User: Which surface of Giardia adenylate kinase does this minibinder cover?

Target: MQSLIKYQPKSPLKYLSSYFGDRKKNLFKLVLLGAPGAGKGTQAKHLVSKYSLKHISPGNLLREEMNRNSPITAQIKDYVSKGQLVPDSIVIKLIENHIATIGDSNWLLDGFPRSESQAAALRASPDLFPTHIVELKVDQEAVVQRLGGRRFDPITGNTYHIIYDPPPPDIADRVVVRTDDREDVIRERFRVYAENKDLVDKVFNHSVVSINCEGQTIDEVSLQLDRVLSMPSTIHPSIIMPERNKKQ

Starting binder: MLTREEKEELAIKAAKKYLKNKGIDSKNLKLFVFPYFEDDDVQIQYNKLILVVVVVDNGDVIILGR

Predicted structure:
Amino acid sequence: MQSLIKYQPKSPLKYLSSYFGDRKKNLFKLVLLGAPGAGKGTQAKHLVSKYSLKHISPGNLLREEMNRNSPITAQIKDYVSKGQLVPDSIVIKLIENHIATIGDSNWLLDGFPRSESQAAALRASPDLFPTHIVELKVDQEAVVQRLGGRRFDPITGNTYHIIYDPPPPDIADRVVVRTDDREDVIRERFRVYAENKDLVDKVFNHSVVSINCEGQTIDEVSLQLDRVLSMPSTIHPSIIMPERNKKQ
Amino acid sequence: MLTREEKEELAIKAAKKYLKNKGIDSKNLKLFVFPYFEDDDVQIQYNKLILVVVVVDNGDVIILGR
């Protein structure tokens, strides 16, 4: 199965040297997946800074597009006015248009794909075809305990944990569980995430490299990300990059 | 600038309107609401239907399907 770089007592120094030797010349067209509570936002910021990536978020592109007067703007506003779903084809086109504006820059795609048609577009579009697909993985039960035990004091803004940092008795009656921290919400987010990750692996013949973040610091996870990115690509060789039509 | 709570409220309202237009009674809807999913988007689930709601600061709401 897709796994992190495993411990190898008989470390193949030849393999590691090849693995890291050319990383400074790699292209970075990254798709970053992260289970709930895996720290994806923190790692995304680190990657953007370290590798000089353009951060691409479909939600932010949509928000920005609403302030424009393009043909795509008009299409989106029409769906909005009718209370209809904006189709994946429009989201995909918006991302492709944005990538065209950043030229040869490397990028990190965050929050995409979220559907089967979006996952298919990663494979089918020369502009979206990734070099690396990486998952930040955590243990669901550990996340439930970590977030499900959190309590928020709405008066002071302080957070507590019913096991590791209990609220003082004088505020115990007023602390609340945030919606994001409810166990049933957390478990459902994991289920939806797992389905999405399975879609990506299906489309890319198991090209998702998983980094197990459980029991590791932010810096330790960052080092494992660096190792994955030192490879030219995580994409399975059976997946053929679509051709660009440069002669038209 | 809209607060996170205001964005969540707008997203729920938009999701209920979408479901009503599909013939689903909005008065007693049981929705799973996943606020702050990615990029402050709100994910709303009804049965197997998943909506991703992008709230614009001017109050416009964009609904994506999954």

Advisor: It covers a nonpolar patch around the target's Leu62, Met66, Leu85 and Val86, a charged region including Lys40, Arg63, Asp110 and Arg114, and a helical face carrying Val185, Glu188, Val192 and Glu195. The binder meets these mostly with its four strands and adjoining loops. All structures and binding outcomes here are computed, not measured.

User: What happens with isoleucine in place of the binder's Tyr18, phenylalanine in place of Tyr36 and valine in place of Leu51?

Advisor: This trial is predicted to impair binding severely. Tyr18, in the first helix, originally rests against the target's Leu85, which Leu51 grazes, while Tyr36 has no consistent partner. The variant cannot be placed reliably, so its contacts are unknown. The starting design remains the incumbent, the best so far.

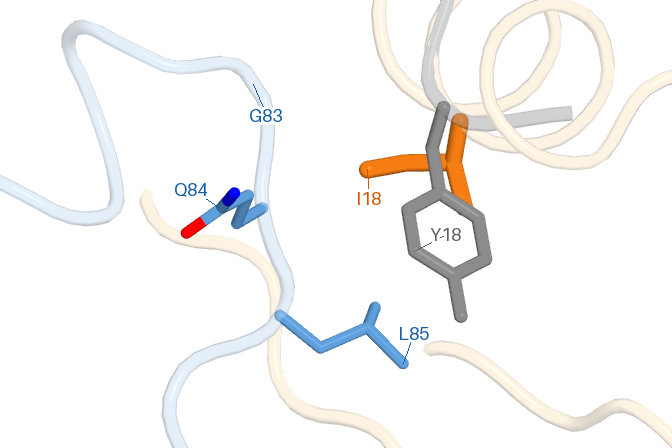
Isoleucine in place of Tyr18 near the target's Gly83, Gln84 and Leu85, with the old side chain gray, the new orange and target residues blue. Only one of the repeated predictions is pictured each time, with dashes for its possible hydrogen bonds; the text goes by what most predictions agree on, which may be fewer bonds.

User: How about glycine in place of Asp39, leucine in place of Asp41 and alanine in place of Val56?

Advisor: Together they are predicted to impair binding. Loop residue 39 loses hydrogen bonds to the target's Ser57 and Arg63. Leu41 trades salt bridges with the target's Arg63 and Arg114 for contact with Gly59, and Ala56 keeps Met66 but loses Arg63. Removing acids beside arginines may hurt, though no substitution is isolated.

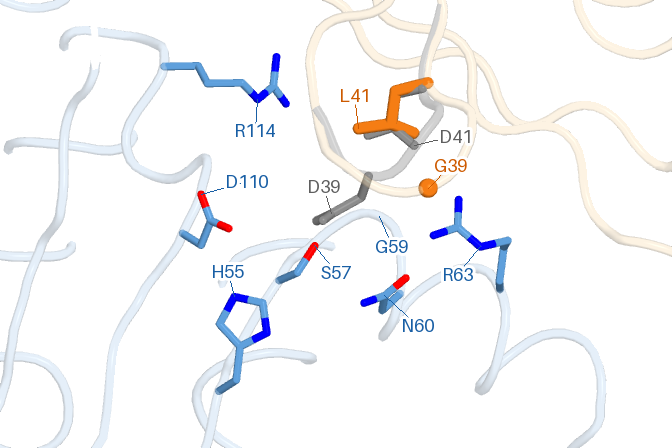
Glycine in place of Asp39 and leucine in place of Asp41, with the target's Ser57, Gly59, Arg63 and Arg114.

User: And histidine in place of Phe37, leucine in place of Gln45 and isoleucine in place of Leu64?

Advisor: Binding is predicted to weaken. His37 loses a faint contact with the target's Arg189, and Leu45 touches its Glu188 without glutamine's hydrogen bond. On the fourth strand, Ile64 keeps the target's Leu62 and Val86 but misses Val91. Any of these could contribute.

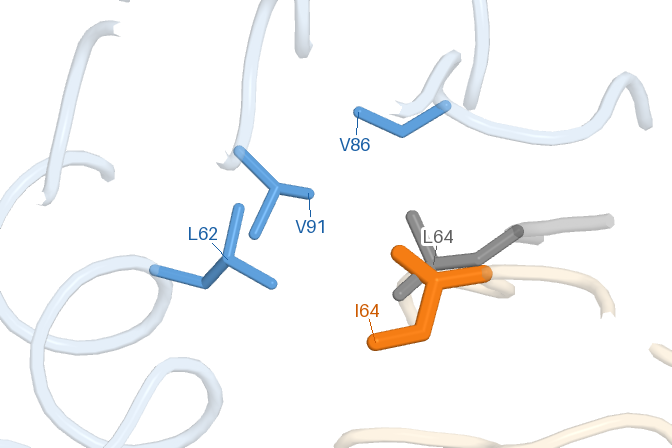
Isoleucine in place of Leu64, with the target's Leu62, Val86 and Val91.

User: What does glutamate in place of Asp39 do alone?

Advisor: It leaves predicted binding about the same. The longer acid exchanges hydrogen bonds to the target's Ser57 and Arg63 for salt bridges with Lys40 and Arg114, but approaches the like-charged Asp110. Gains and losses may cancel, and the incumbent stays.

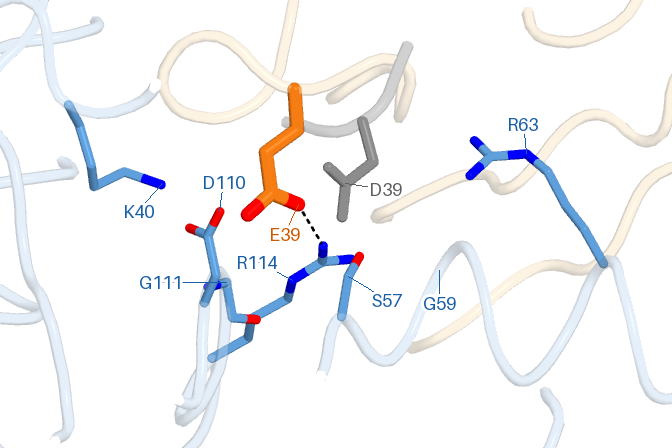
Glutamate in place of Asp39, with the target's Lys40, Ser57, Arg63, Asp110 and Arg114.

User: What about phenylalanine in place of Gln45, glutamine in place of Ile63 and histidine in place of Leu64?

Advisor: The combination is predicted to impair binding greatly. In the incumbent, Gln45 hydrogen-bonds to the target's Glu188, while Ile63 and Leu64 cover its nonpolar patch. Polar side chains may suit that patch poorly, but no trustworthy placement emerges to show it.

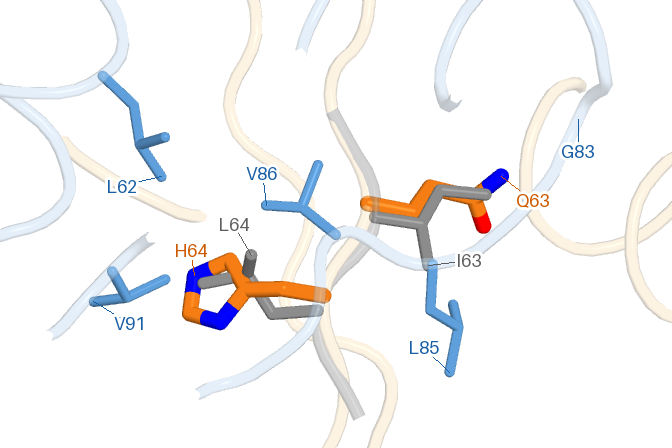
Histidine in place of Leu64 and glutamine in place of Ile63, with the target's Leu62, Leu85, Val86 and Val91.

User: And histidine in place of Arg66, at the binder's tail?

Advisor: That is predicted to impair binding. Arginine hydrogen-bonds to the target's backbone at Arg114 and Val192 and pairs with Glu195; histidine just leans on Ser115. The short ring seems a poor fit, though the cost cannot be pinned on any one lost contact.

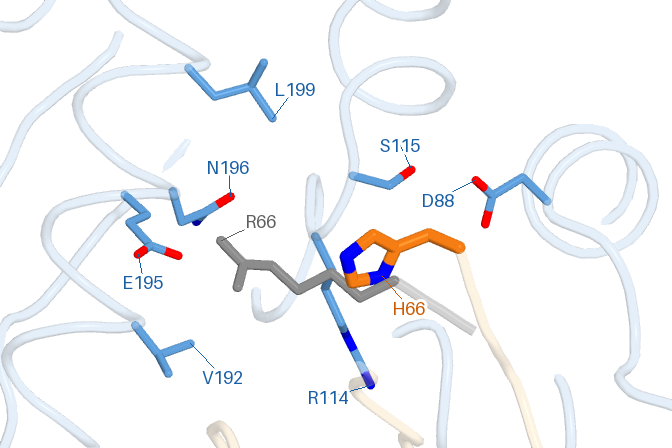
Histidine in place of Arg66, with the target's Arg114, Ser115, Val192 and Glu195.

User: How does isoleucine in place of Val54 fare?

Advisor: Predicted binding hardly changes. This third-strand residue keeps the target's Gly59 and Arg63 while losing Leu62. Either branched side chain appears acceptable, and valine stays.

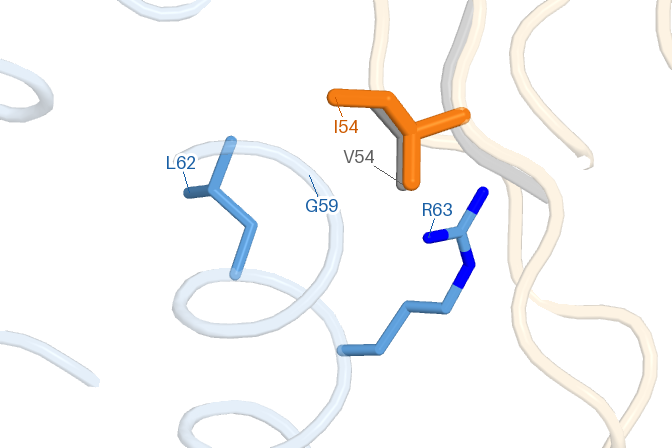
Isoleucine in place of Val54, with the target's Gly59, Leu62 and Arg63.

User: What about glutamate in place of Asp39, lysine in place of Gln45 and leucine in place of Val56?

Advisor: This trial is predicted to improve binding and becomes the incumbent. On the second strand, Lys45 replaces a hydrogen bond to the target's Glu188 with a salt bridge and lies against Val192, despite the positive Arg191 nearby. Leu56 keeps valine's partners, Glu39 has no lasting contact, and the binder's Asp41 loses its bridge to the target's Arg114. Lysine's charge pairing is a plausible cause, but is not isolated.

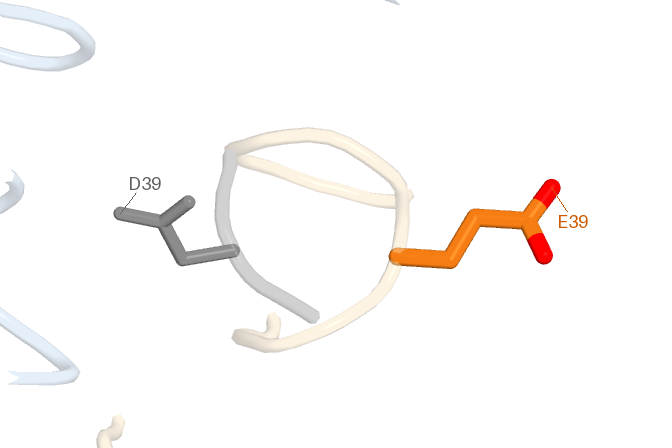
Glutamate in place of Asp39, with the old binder laid onto the new pose and no target residue close enough to draw.

User: And asparagine in place of Tyr18?

Advisor: It is predicted to impair binding. Tyrosine's ring rests on the target's Leu85, which asparagine only brushes. A small polar side chain probably covers that leucine too little.

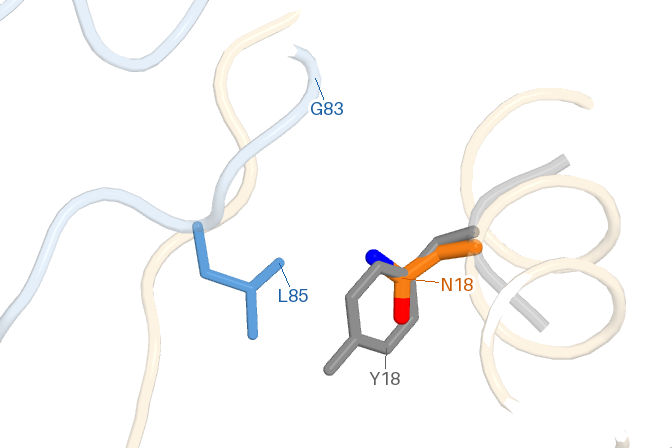
Asparagine in place of Tyr18, with the target's Gly83 and Leu85.

User: What follows from isoleucine in place of Phe34, leucine in place of Glu38 and lysine in place of Arg66?

Advisor: Predicted binding falls sharply. On the first strand, Ile34 keeps the target's Glu188 and Arg189 but loses Val185 and Val192. Residue 38 stays marginal, and Lys66 loses the hydrogen bond to the target's Arg114 backbone. The missing aromatic ring may matter, but the effects cannot be separated.

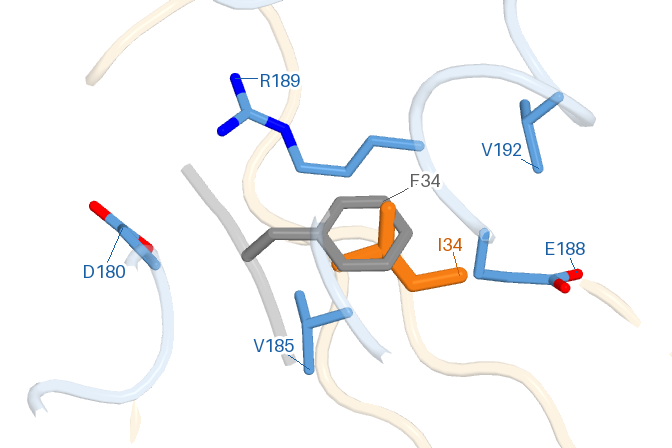
Isoleucine in place of Phe34, with the target's Val185, Glu188, Arg189 and Val192.

User: How about arginine in place of Lys45?

Advisor: The swap is predicted to impair binding. Arginine keeps the target's Glu188 and Val192 and adds a salt bridge with Glu195, while the binder's Val52 loses the target's Arg114. These contacts do not clearly explain the decline, but positive charge alone seems insufficient.

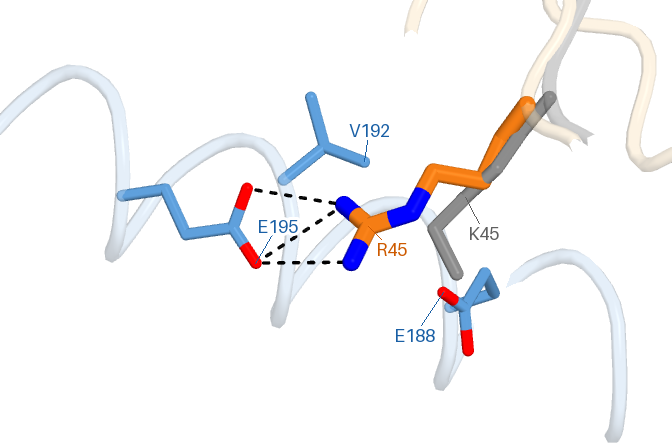
Arginine in place of Lys45, with the target's Glu188, Val192 and Glu195.

User: And histidine in place of Leu51, on the third strand?

Advisor: This is predicted to impair binding greatly. Both residues sit against the target's Leu85, so the contacts do not explain it. A polar ring may suit this nonpolar spot poorly or disturb the binder's fold.

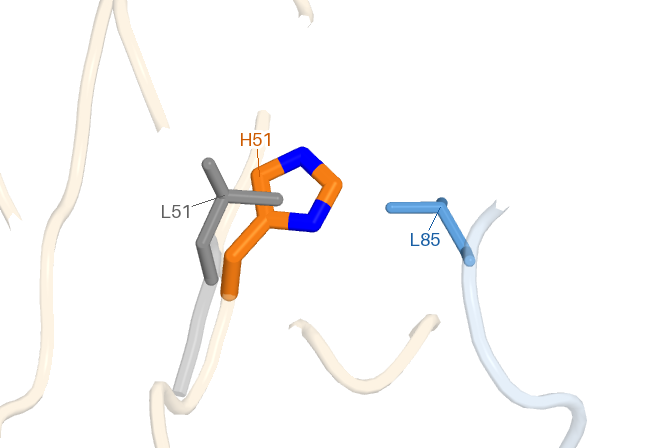
Histidine in place of Leu51, with the target's Leu85.

User: What does glutamine in place of Phe32 do?

Advisor: A large loss of binding is predicted. The first-strand ring spans the target's Asp184, Val185 and Glu188, whereas glutamine retains only Glu188. The binder's Lys45 also loses the target's Val192. This helical face seems to need broad nonpolar cover despite its charges.

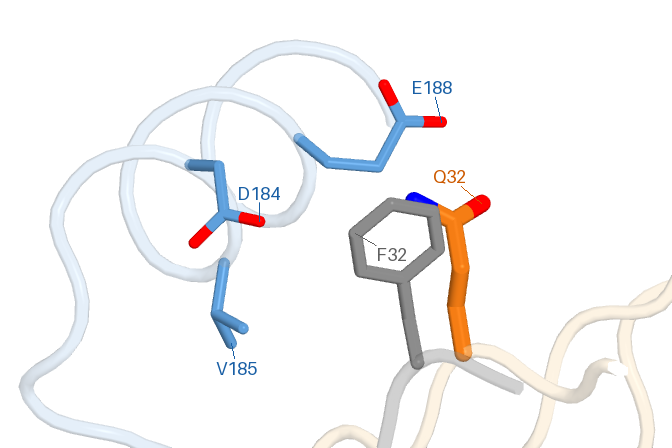
Glutamine in place of Phe32, with the target's Asp184, Val185 and Glu188.

User: What about isoleucine in place of Val33, glutamate in place of Asp40 and proline in place of Asn47?

Advisor: Together they are predicted to impair binding severely. In the incumbent, Val33 skims the target around Asp180, the backbone of Asp40 hydrogen-bonds to the target's Arg63, and Asn47 has no regular partner. Proline could strain its loop, but without a dependable placement the cause is unknown.

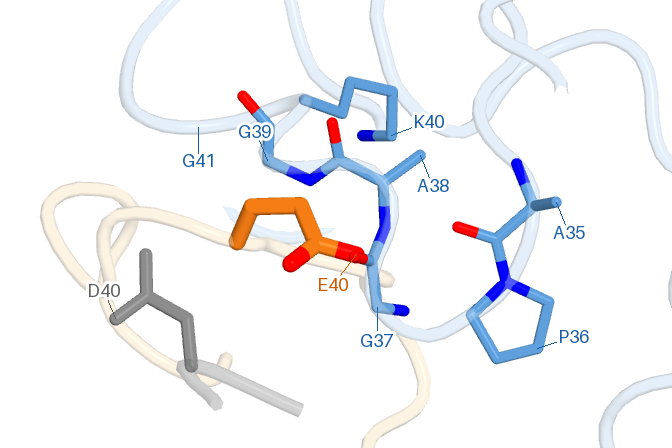
Glutamate in place of Asp40, with the variant laid onto the earlier design's pose beside the target's Gly39, Lys40 and Gly41.

User: And arginine in place of Tyr18, lysine in place of Glu38 and glutamate in place of Asp41?

Advisor: Predicted binding is much weaker. Arg18 keeps the target's Leu85 and adds a hydrogen bond to the Gly83 backbone, Lys38 stays peripheral, and Glu41 shifts the salt bridge from the target's Arg63 to Arg114. Leaving Arg63 may cost something, but the contacts single out no cause.

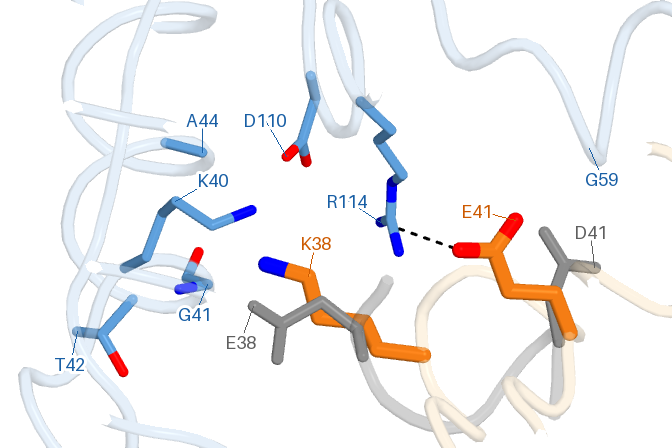
Lysine in place of Glu38 and glutamate in place of Asp41, with the target's Lys40, Gly41, Asp110 and Arg114.

User: How about lysine in place of Arg4, glutamate in place of Leu56 and leucine in place of Ile63?

Advisor: Little change in binding is predicted, so the incumbent stays. In the first helix, Lys4 loses both a salt bridge with the target's Asp180 and an unfavorable approach to Arg178. Glu56 keeps only the target's Met66, while Leu63 preserves the Leu85 contact and backbone pairing with Val86. The binder's Glu39 gains a bridge to the target's Lys40, so effects may offset.

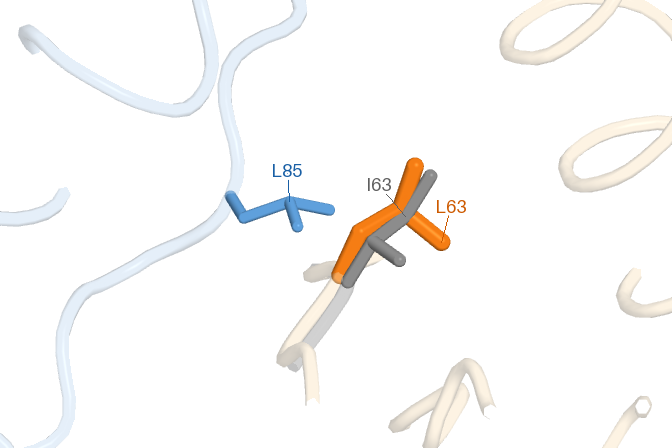
Leucine in place of Ile63, with the target's Leu85.

User: What happens with glutamine in place of Asp40?

Advisor: It is predicted to improve binding and is carried into the incumbent. This second-strand residue keeps its backbone hydrogen bond to the target's Arg63. Elsewhere, the binder's Arg4 settles against the target's Arg178, and the backbone of Pro35 gains a hydrogen bond to the target's Arg189. Removing a charge from a run of acidic binder residues may ease repulsion and let it sit better.

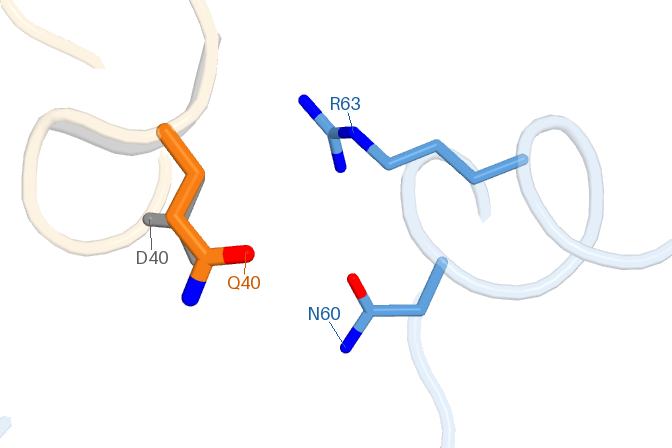
Glutamine in place of Asp40, with the target's Asn60 and Arg63.

User: And arginine in place of Lys17, threonine in place of Val52 and glutamine in place of Arg66?

Advisor: Predicted binding stays roughly level, and the incumbent stands. Arg17 newly reaches the target's Gly83 and Ser81 backbone, Thr52 adds a hydrogen bond to its Arg114 contact, and Gln66 loses the salt bridge with the target's Glu195. The gains may balance that loss.

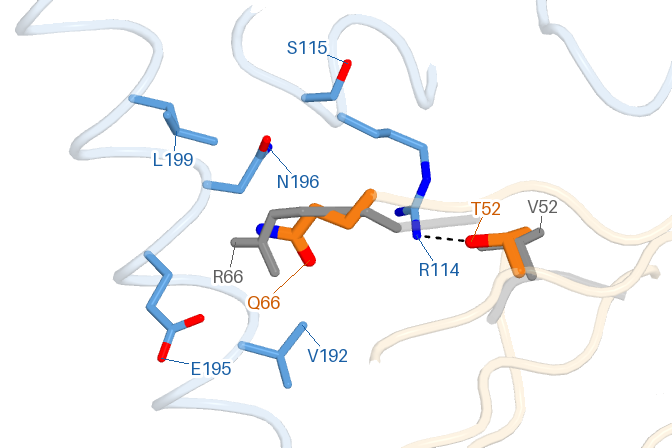
Glutamine in place of Arg66 and threonine in place of Val52, with the target's Arg114, Ser115 and Glu195.

User: Which design is best overall, and what does this target want?

Advisor: The best carries Glu39, Gln40, Lys45 and Leu56. It is predicted to bind far better than the start, with a confidently modelled interface.

Its sequence: MLTREEKEELAIKAAKKYLKNKGIDSKNLKLFVFPYFEEQDVQIKYNKLILVVVVLDNGDVIILGR

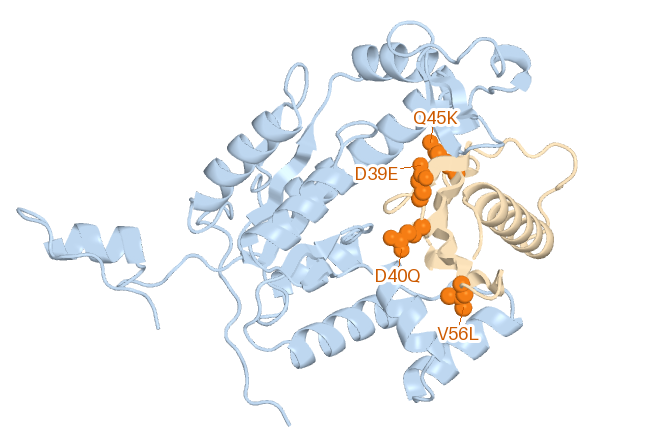
The whole final complex, with the target pale blue, the binder pale orange and side chains that differ from the start as orange spheres.

The predictions favor nonpolar cover on two surfaces. The binder's Tyr18 and Leu51 meet the target's Leu85, beside Ile62, Ile63 and Leu64 on the same patch, with the backbone of Ile63 pairing with the target's Val86. The binder's aromatic Phe32 and Phe34 cover the helix around the target's Val185. Evidence is firmest at binder positions 18, 32 and 51, where single polar substitutions impair predicted binding.

Among polar residues, they favor neutral glutamine at binder position 40 and lysine over arginine at 45, facing the target's Glu188. Keeping Asp41 opposite the target's Arg63 looks prudent, though it is never changed alone. At binder position 66, they disfavor histidine, while glutamine is tolerated alongside other changes. An extra salt bridge is no guarantee of better predicted binding, and is a poor reason to disturb the nonpolar contacts.